Biochemist: The target is a STAS/SEC14 domain-containing protein from an unclassified Syntrophorhabdus, possibly just one domain of it: MAFHISTVKAEGFITIIISGNMTKKDAQAIFQEIIEEVRRSKPDRVLVDLRNSKGRPGIASTYMMVRDYPINTPRVKTAIVDLEENKEFTLFYESVAVNWGYPTRCFDSIDEAEKWLRSGTTP

The starting binder is a nanobody: QVQLVESGGGLVQAGGTLKLSCAASGSTSIQLIAAWYRQAPGKQRELVASIFIADRIYYADSVKGRFTISKDNAENTLYLRMNSLKPEDTAVYYCKAIFLENEDDEPYWGQGTQVTVSS

Predicted starting complex, target first:
Amino acid sequence: MAFHISTVKAEGFITIIISGNMTKKDAQAIFQEIIEEVRRSKPDRVLVDLRNSKGRPGIASTYMMVRDYPINTPRVKTAIVDLEENKEFTLFYESVAVNWGYPTRCFDSIDEAEKWLRSGTTP
Amino acid sequence: QVQLVESGGGLVQAGGTLKLSCAASGSTSIQLIAAWYRQAPGKQRELVASIFIADRIYYADSVKGRFTISKDNAENTLYLRMNSLKPEDTAVYYCKAIFLENEDDEPYWGQGTQVTVSS
């Protein structure tokens, strides 16, 4: 397994940190690990921090994965933090996730992500 | 088989305007990403602008406010309108497309069109 996931509690949300090398095939595995953690912790809000990871899942496989999420997949307010170099992938993921009703937004600043997570009510 | 053909490049003076086109043919699936990249001599290819599914748009900081990306689905054509051109915009411009495929996430690339901005 080329990636590693850890969880840190913060005030009002959990942070899921992904590190290591992600391949184009890793989309399903990453999603399943994140969802399992969300089901275990039952957080109101989630921050996913990708800044310490290299590579990203494939675009088509990510699209199909989000399209095919089970109807009972948790819809938790989620902020994703990533580096500028991965902007094409993260903006794509945000577009697909929001289109399918997942309250997701991407940031290149962890401070802006935390500010957004603490604002408003979840959809 | 998908083919992408760029056109509209040329020589223009600084401050000028060009409109690039990228005609796509042979596609039978949903287009997930439509993008313009550019490559100046001796430099790495860089992302200029993208349209994603659900019409979300991204621009590189160096072109925000000057370039406009758009797509005509009826003509299956991607556009890049470039205003206030600068000599540093000189590059070969490539269109990129990613379509939904059963087997691969392989991008399609056009052959490129040269844009030269003189001072």

Numbering is sequential along each chain, with no antibody scheme. How does the nanobody sit?

Structural biologist: Every structure and outcome here is a computational prediction, not an assay result. The binder lies against a mostly helical surface. Its L32 and I33 in CDR1 and F52 and I53 in CDR2 cover a hydrophobic patch formed by target I59, A60, Y63, L91, F92 and V96. Binder R56 and K96 form salt bridges with target E94 and E88, respectively, and CDR3 reaches the helix beginning at target I59.

Biochemist: What does the mutation I33F do?

Structural biologist: The design ranks far worse than the start. Binder I33 fits against target I59, E88 and F92, whereas the phenylalanine variant cannot be placed reliably. The ring may be too bulky there.

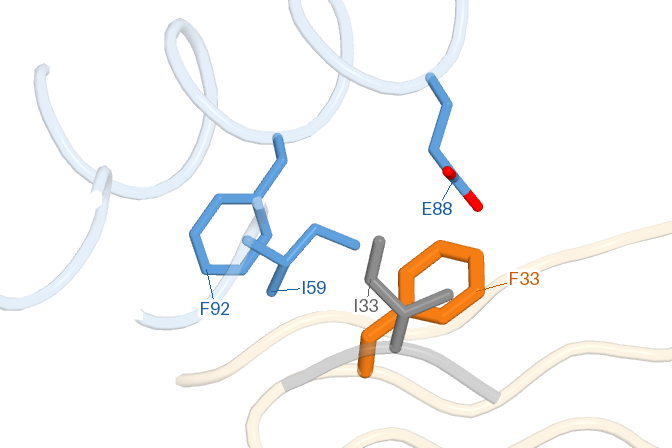
I33F beside target I59, E88 and F92, with the old side chain gray, the new one orange and target residues blue. Only one of the repeated predictions is pictured each time, with dashes for its possible hydrogen bonds; only those that persist from model to model count as bonds in the text.

Biochemist: And its neighbor, L32D?

Structural biologist: That is computed to be highly unfavorable. The leucine nestles among target I59, A60, Y63 and F92, and with aspartate the pose becomes uncertain. Burying a charge in such nonpolar surroundings is probably costly.

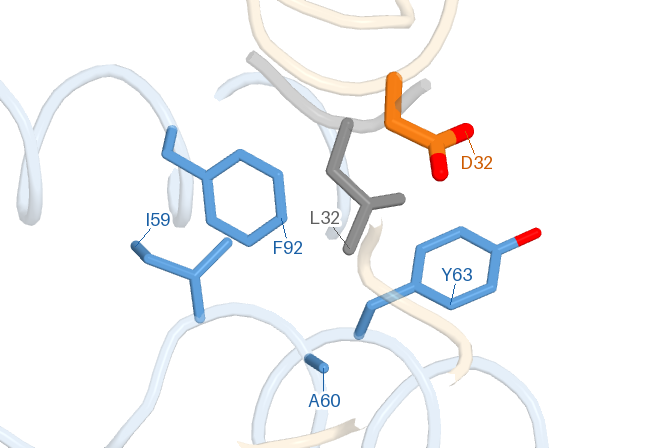
L32D overlaid on the earlier pose, with target I59, A60, Y63 and F92.

Biochemist: What about I30M, also in CDR1?

Structural biologist: It ranks better and becomes the current lead. Isoleucine only grazes target Y63, while methionine rests against it. The longer, flexible side chain seems better able to reach the ring.

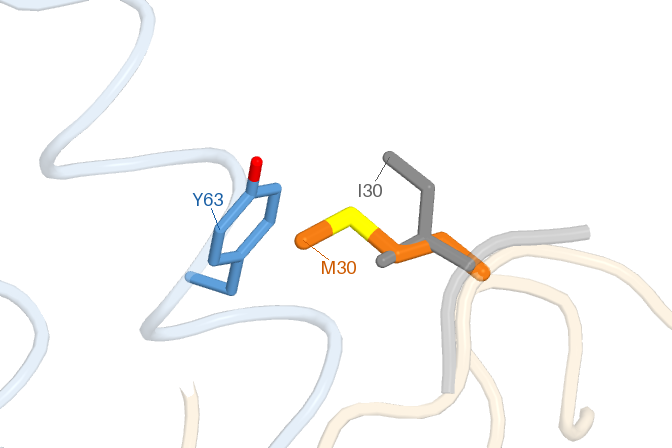
I30M with target Y63.

Biochemist: Keeping M30, how does I53T+Y58N+I98Q fare?

Structural biologist: The modelled interaction gets much weaker. In the current lead, binder I53 meets target Y63, S95, V96 and N99, binder Y58 meets target K87 and L91, and binder I98 meets target I59. The variant has no dependable pose. Losing nonpolar surface is a plausible cause, but no single mutation can be blamed.

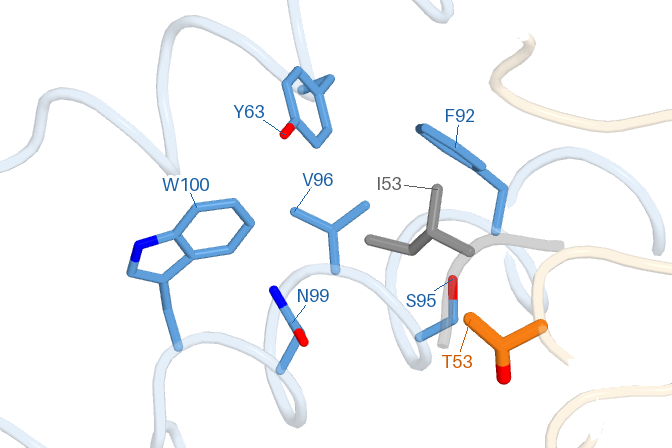
I53T overlaid on the earlier pose, with target Y63, F92, S95, V96, N99 and W100.

Biochemist: What happens with I33N?

Structural biologist: It is predicted to destabilize the complex greatly. Asparagine loses target F92 and only brushes I59 and E88. New hydrogen bonds elsewhere, to target S95 and S61, do not compensate. Together with I33F, this suggests the site needs both hydrophobicity and a particular size.

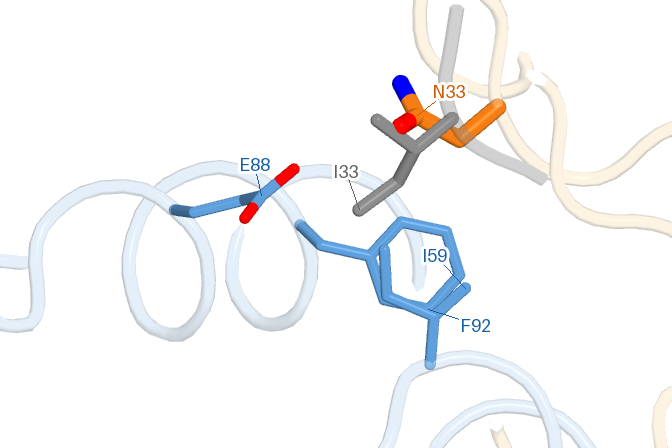
I33N with target I59, E88 and F92.

Biochemist: And F52M+R56H+I98Y?

Structural biologist: It ranks about level with the current lead. Binder M52 keeps target L91 and F92 but loses S95, and binder H56 gives up the salt bridge to target E94. In CDR3, Y98 keeps target I59 and adds a hydrogen bond to E88. Gains and losses may cancel.

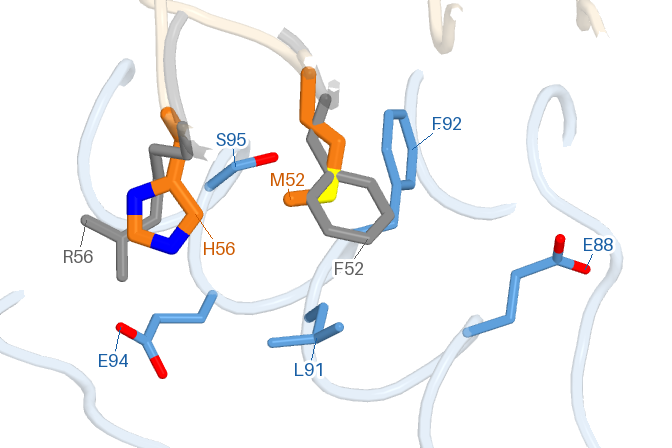
F52M+R56H with target E88, L91, F92, E94 and S95.

Biochemist: What does R56N do alone?

Structural biologist: The modelled interaction gets weaker. Asparagine hydrogen-bonds to target S95, but the salt bridge to E94 disappears, as do contacts elsewhere with target N99 and K24. The charge pair probably helps, though the design containing H56 absorbs its loss.

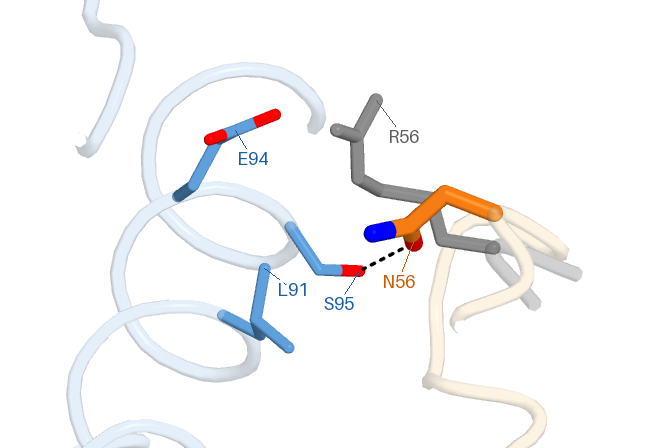
R56N with target L91, E94 and S95.

Biochemist: How about I53V, in the same loop?

Structural biologist: The ranking is essentially unchanged. Valine stays against target Y63 and trades packing with S95, V96 and N99 for a hydrogen bond from its backbone to S95. A smaller hydrophobic residue appears adequate.

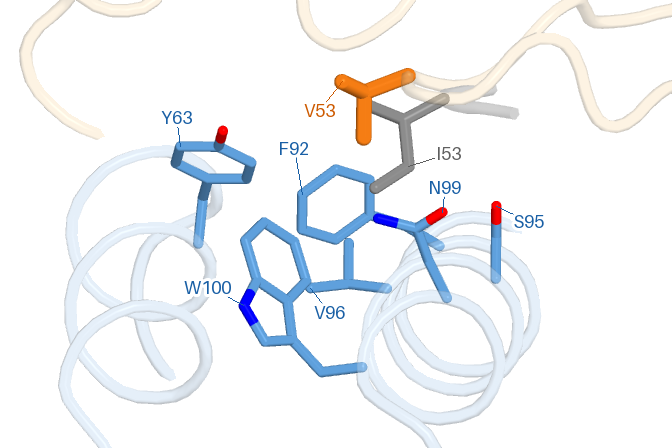
I53V with target Y63, F92, S95, V96, N99 and W100.

Biochemist: What comes of R56S+D105E+E106R?

Structural biologist: It is computed to be roughly neutral. Binder S56 loses target E94, position 105 loses its hydrogen bonds to the backbone of target I59 and A60, and position 106 loses a salt bridge to target K24. Binder L100 gains target A60, but the contacts do not explain why those losses cost so little.

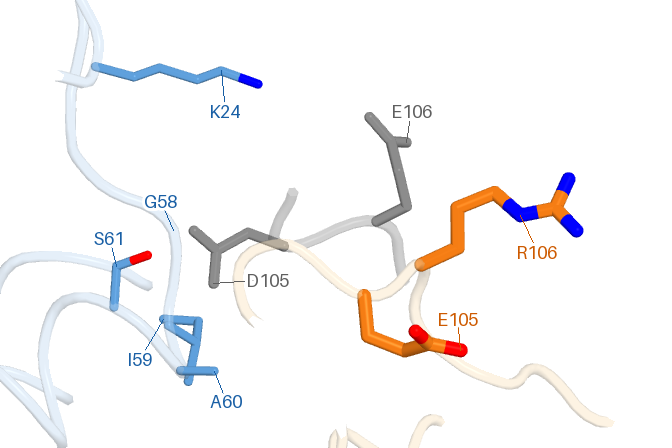
D105E+E106R with target K24, G58, I59, A60 and S61.

Biochemist: And I33V+A35P+D104Q?

Structural biologist: This design ranks worse. Valine retains target I59 but no longer reaches E88 or F92. Proline, like the alanine before it, only skims target E88, and position 104 loses its backbone hydrogen bond to target K24. An underfilled site at binder position 33 would fit the earlier results, although the mutations are not separated.

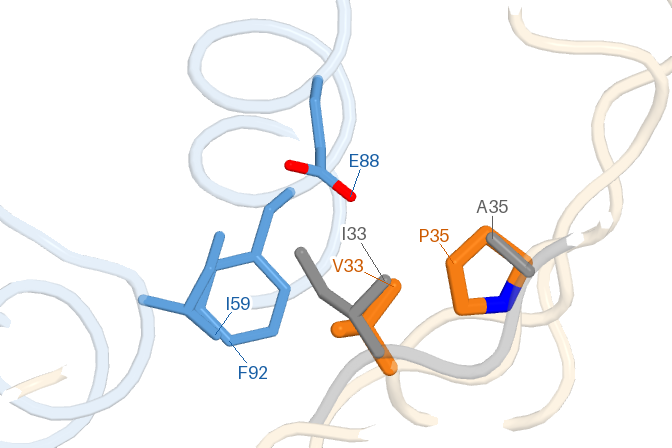
I33V+A35P with target I59, E88 and F92.

Biochemist: How does I98R fare in CDR3?

Structural biologist: Predicted stability stays about the same. Arginine still lies against target I59 and adds a salt bridge to E88, while binder framework residue Y37 loses its hydrogen bond to that glutamate. One polar partner may simply replace another, and the current lead still carries only I30M.

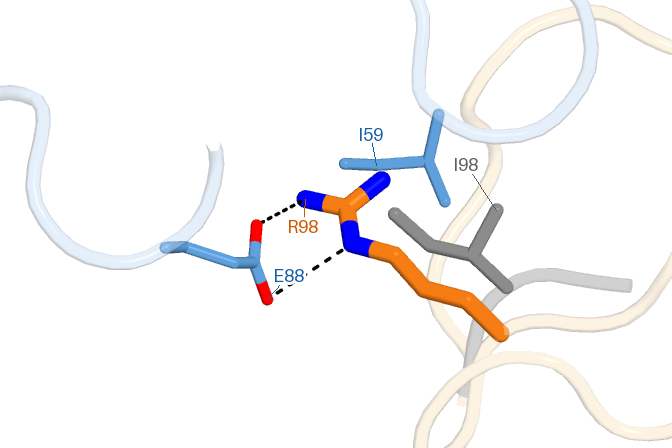
I98R with target I59 and E88.

Biochemist: What about A54T in CDR2?

Structural biologist: It is predicted to stabilize the complex, and it joins I30M in the current lead. Alanine hardly reaches target N99, whereas threonine sits against S95, V96 and N99 and hydrogen-bonds to S95. Binder I53 gives up packing with those same residues. Threonine's methyl and hydroxyl probably suit this partly polar stretch of helix.

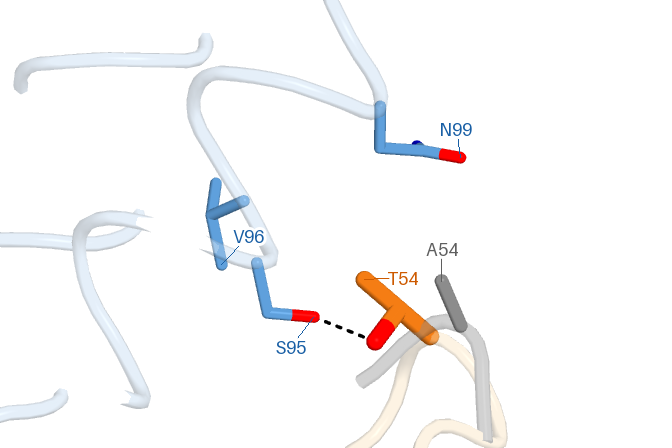
A54T with target S95, V96 and N99.

Biochemist: On that background, what does F99L+N102G+D104G do?

Structural biologist: The modelled interaction gets stronger, so all of these CDR3 mutations enter the current lead. Binder D104 only grazes target K24 in the previous lead, while G104 forms a backbone-to-backbone hydrogen bond with target I59. Binder G102 comes into light contact with target A60 and M64, and position 99 stays marginal. Binder E103 gains packing with target K24, though binder Y37 loses its hydrogen bond to target E88. The glycines may let the loop settle against the start of the helix, but the credit belongs to the set.

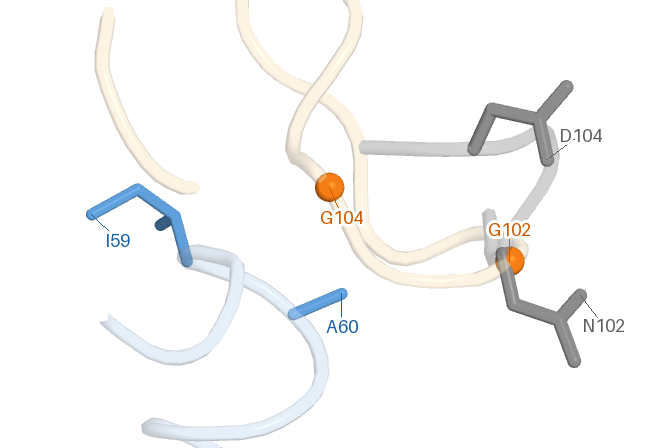
D104G+N102G with target I59 and A60, the old binder overlaid on the new pose.

Biochemist: And T28I+A34L+I53V?

Structural biologist: That combination is computed to be unfavorable. CDR1 positions 28 and 34 make no lasting target contact before or after, and V53 keeps target Y63 and F92. Despite regained contacts with target K87 and E88, binder E103 loses its packing with target K24 and its backbone hydrogen bonds with I59 and A60. The effect may be indirect, through loop positioning.

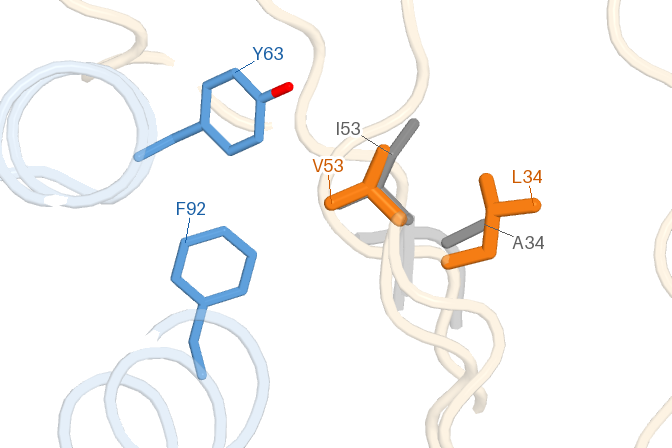
I53V+A34L with target Y63 and F92.

Biochemist: How does I53V+R56S+I57L compare?

Structural biologist: It ranks alongside the current lead, which stays. Valine again keeps target Y63 and F92, and binder position 57 stays out of contact. Serine exchanges the salt bridge to target E94 for a hydrogen bond to S95, and binder Y58 gains one to target K87. These may offset the losses, which include binder M30's contact with target Y63.

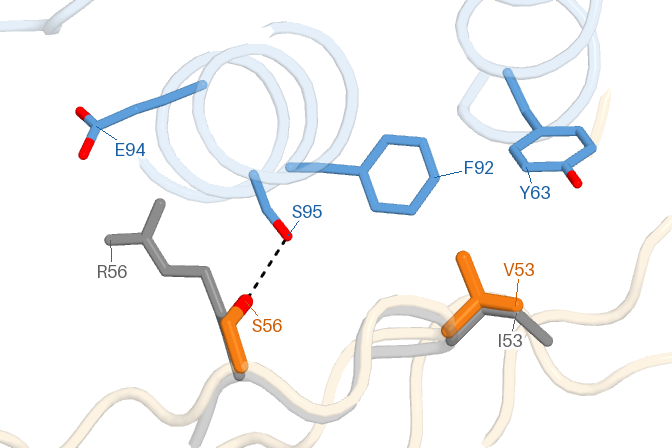
I53V+R56S with target Y63, F92, E94 and S95.

Biochemist: What about K96N?

Structural biologist: It is predicted to destabilize the complex. Lysine at the base of CDR3 pairs with target E88, while the shorter, neutral asparagine makes no persistent contact. Binder I33 also loses target E88, and binder E103 loses contacts with target K24 and I59, so the salt bridge may support the wider interface.

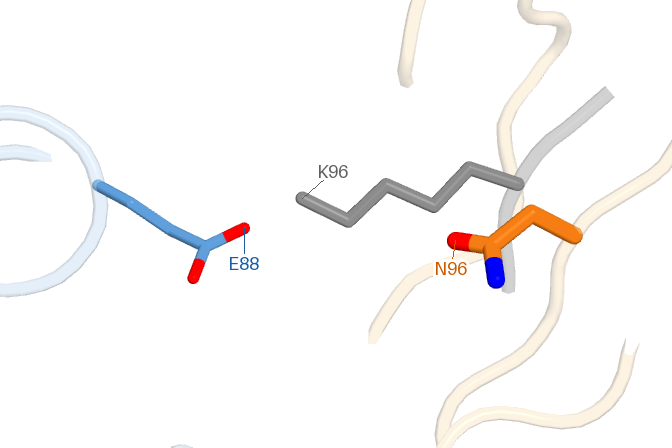
K96N with target E88.

Biochemist: Which design is best overall?

Structural biologist: The one carrying I30M+A54T+F99L+N102G+D104G, which ranks far better than the start and has a confidently predicted interface. Its sequence is: QVQLVESGGGLVQAGGTLKLSCAASGSTSMQLIAAWYRQAPGKQRELVASIFITDRIYYADSVKGRFTISKDNAENTLYLRMNSLKPEDTAVYYCKAILLEGEGDEPYWGQGTQVTVSS

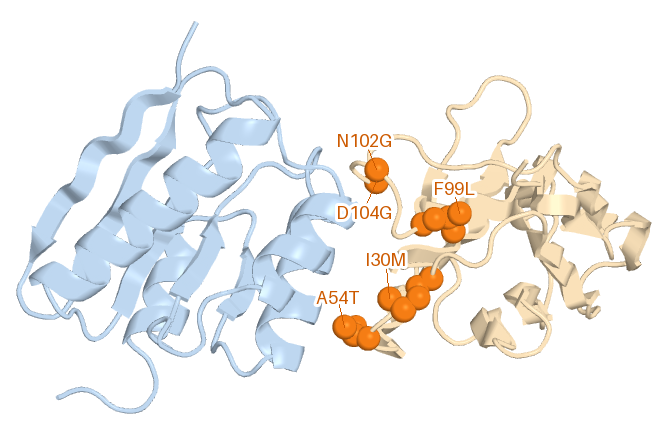
The whole final complex, with the target pale blue, the binder pale orange and side chains that differ from the start as orange spheres.

Biochemist: So what does this target want from a binder?

Structural biologist: The predictions favor a closely fitted hydrophobic center, with binder L32 and I33 against target I59 and F92, flanked by F52 and by isoleucine or valine at 53. Around it, they favor methionine at 30 for target Y63, threonine at 54 for target S95, V96 and N99, and lysine at 96 for target E88. Arginine at 56 pairs with target E94 and is preferred to asparagine, though some combinations do without it. Position 98 covers target I59 and accepts isoleucine or arginine. The favored CDR3 carries L99, G102 and G104 together, with the backbone of E103 and G104 hydrogen-bonding to the target backbone across I59 to S61.

The predictions argue against aspartate at 32, a bulky ring or polar residue at 33, making 53, 58 and 98 more polar together, and giving up the lysine at 96. They also suggest that an added hydrogen bond or salt bridge may bring no gain when it displaces another.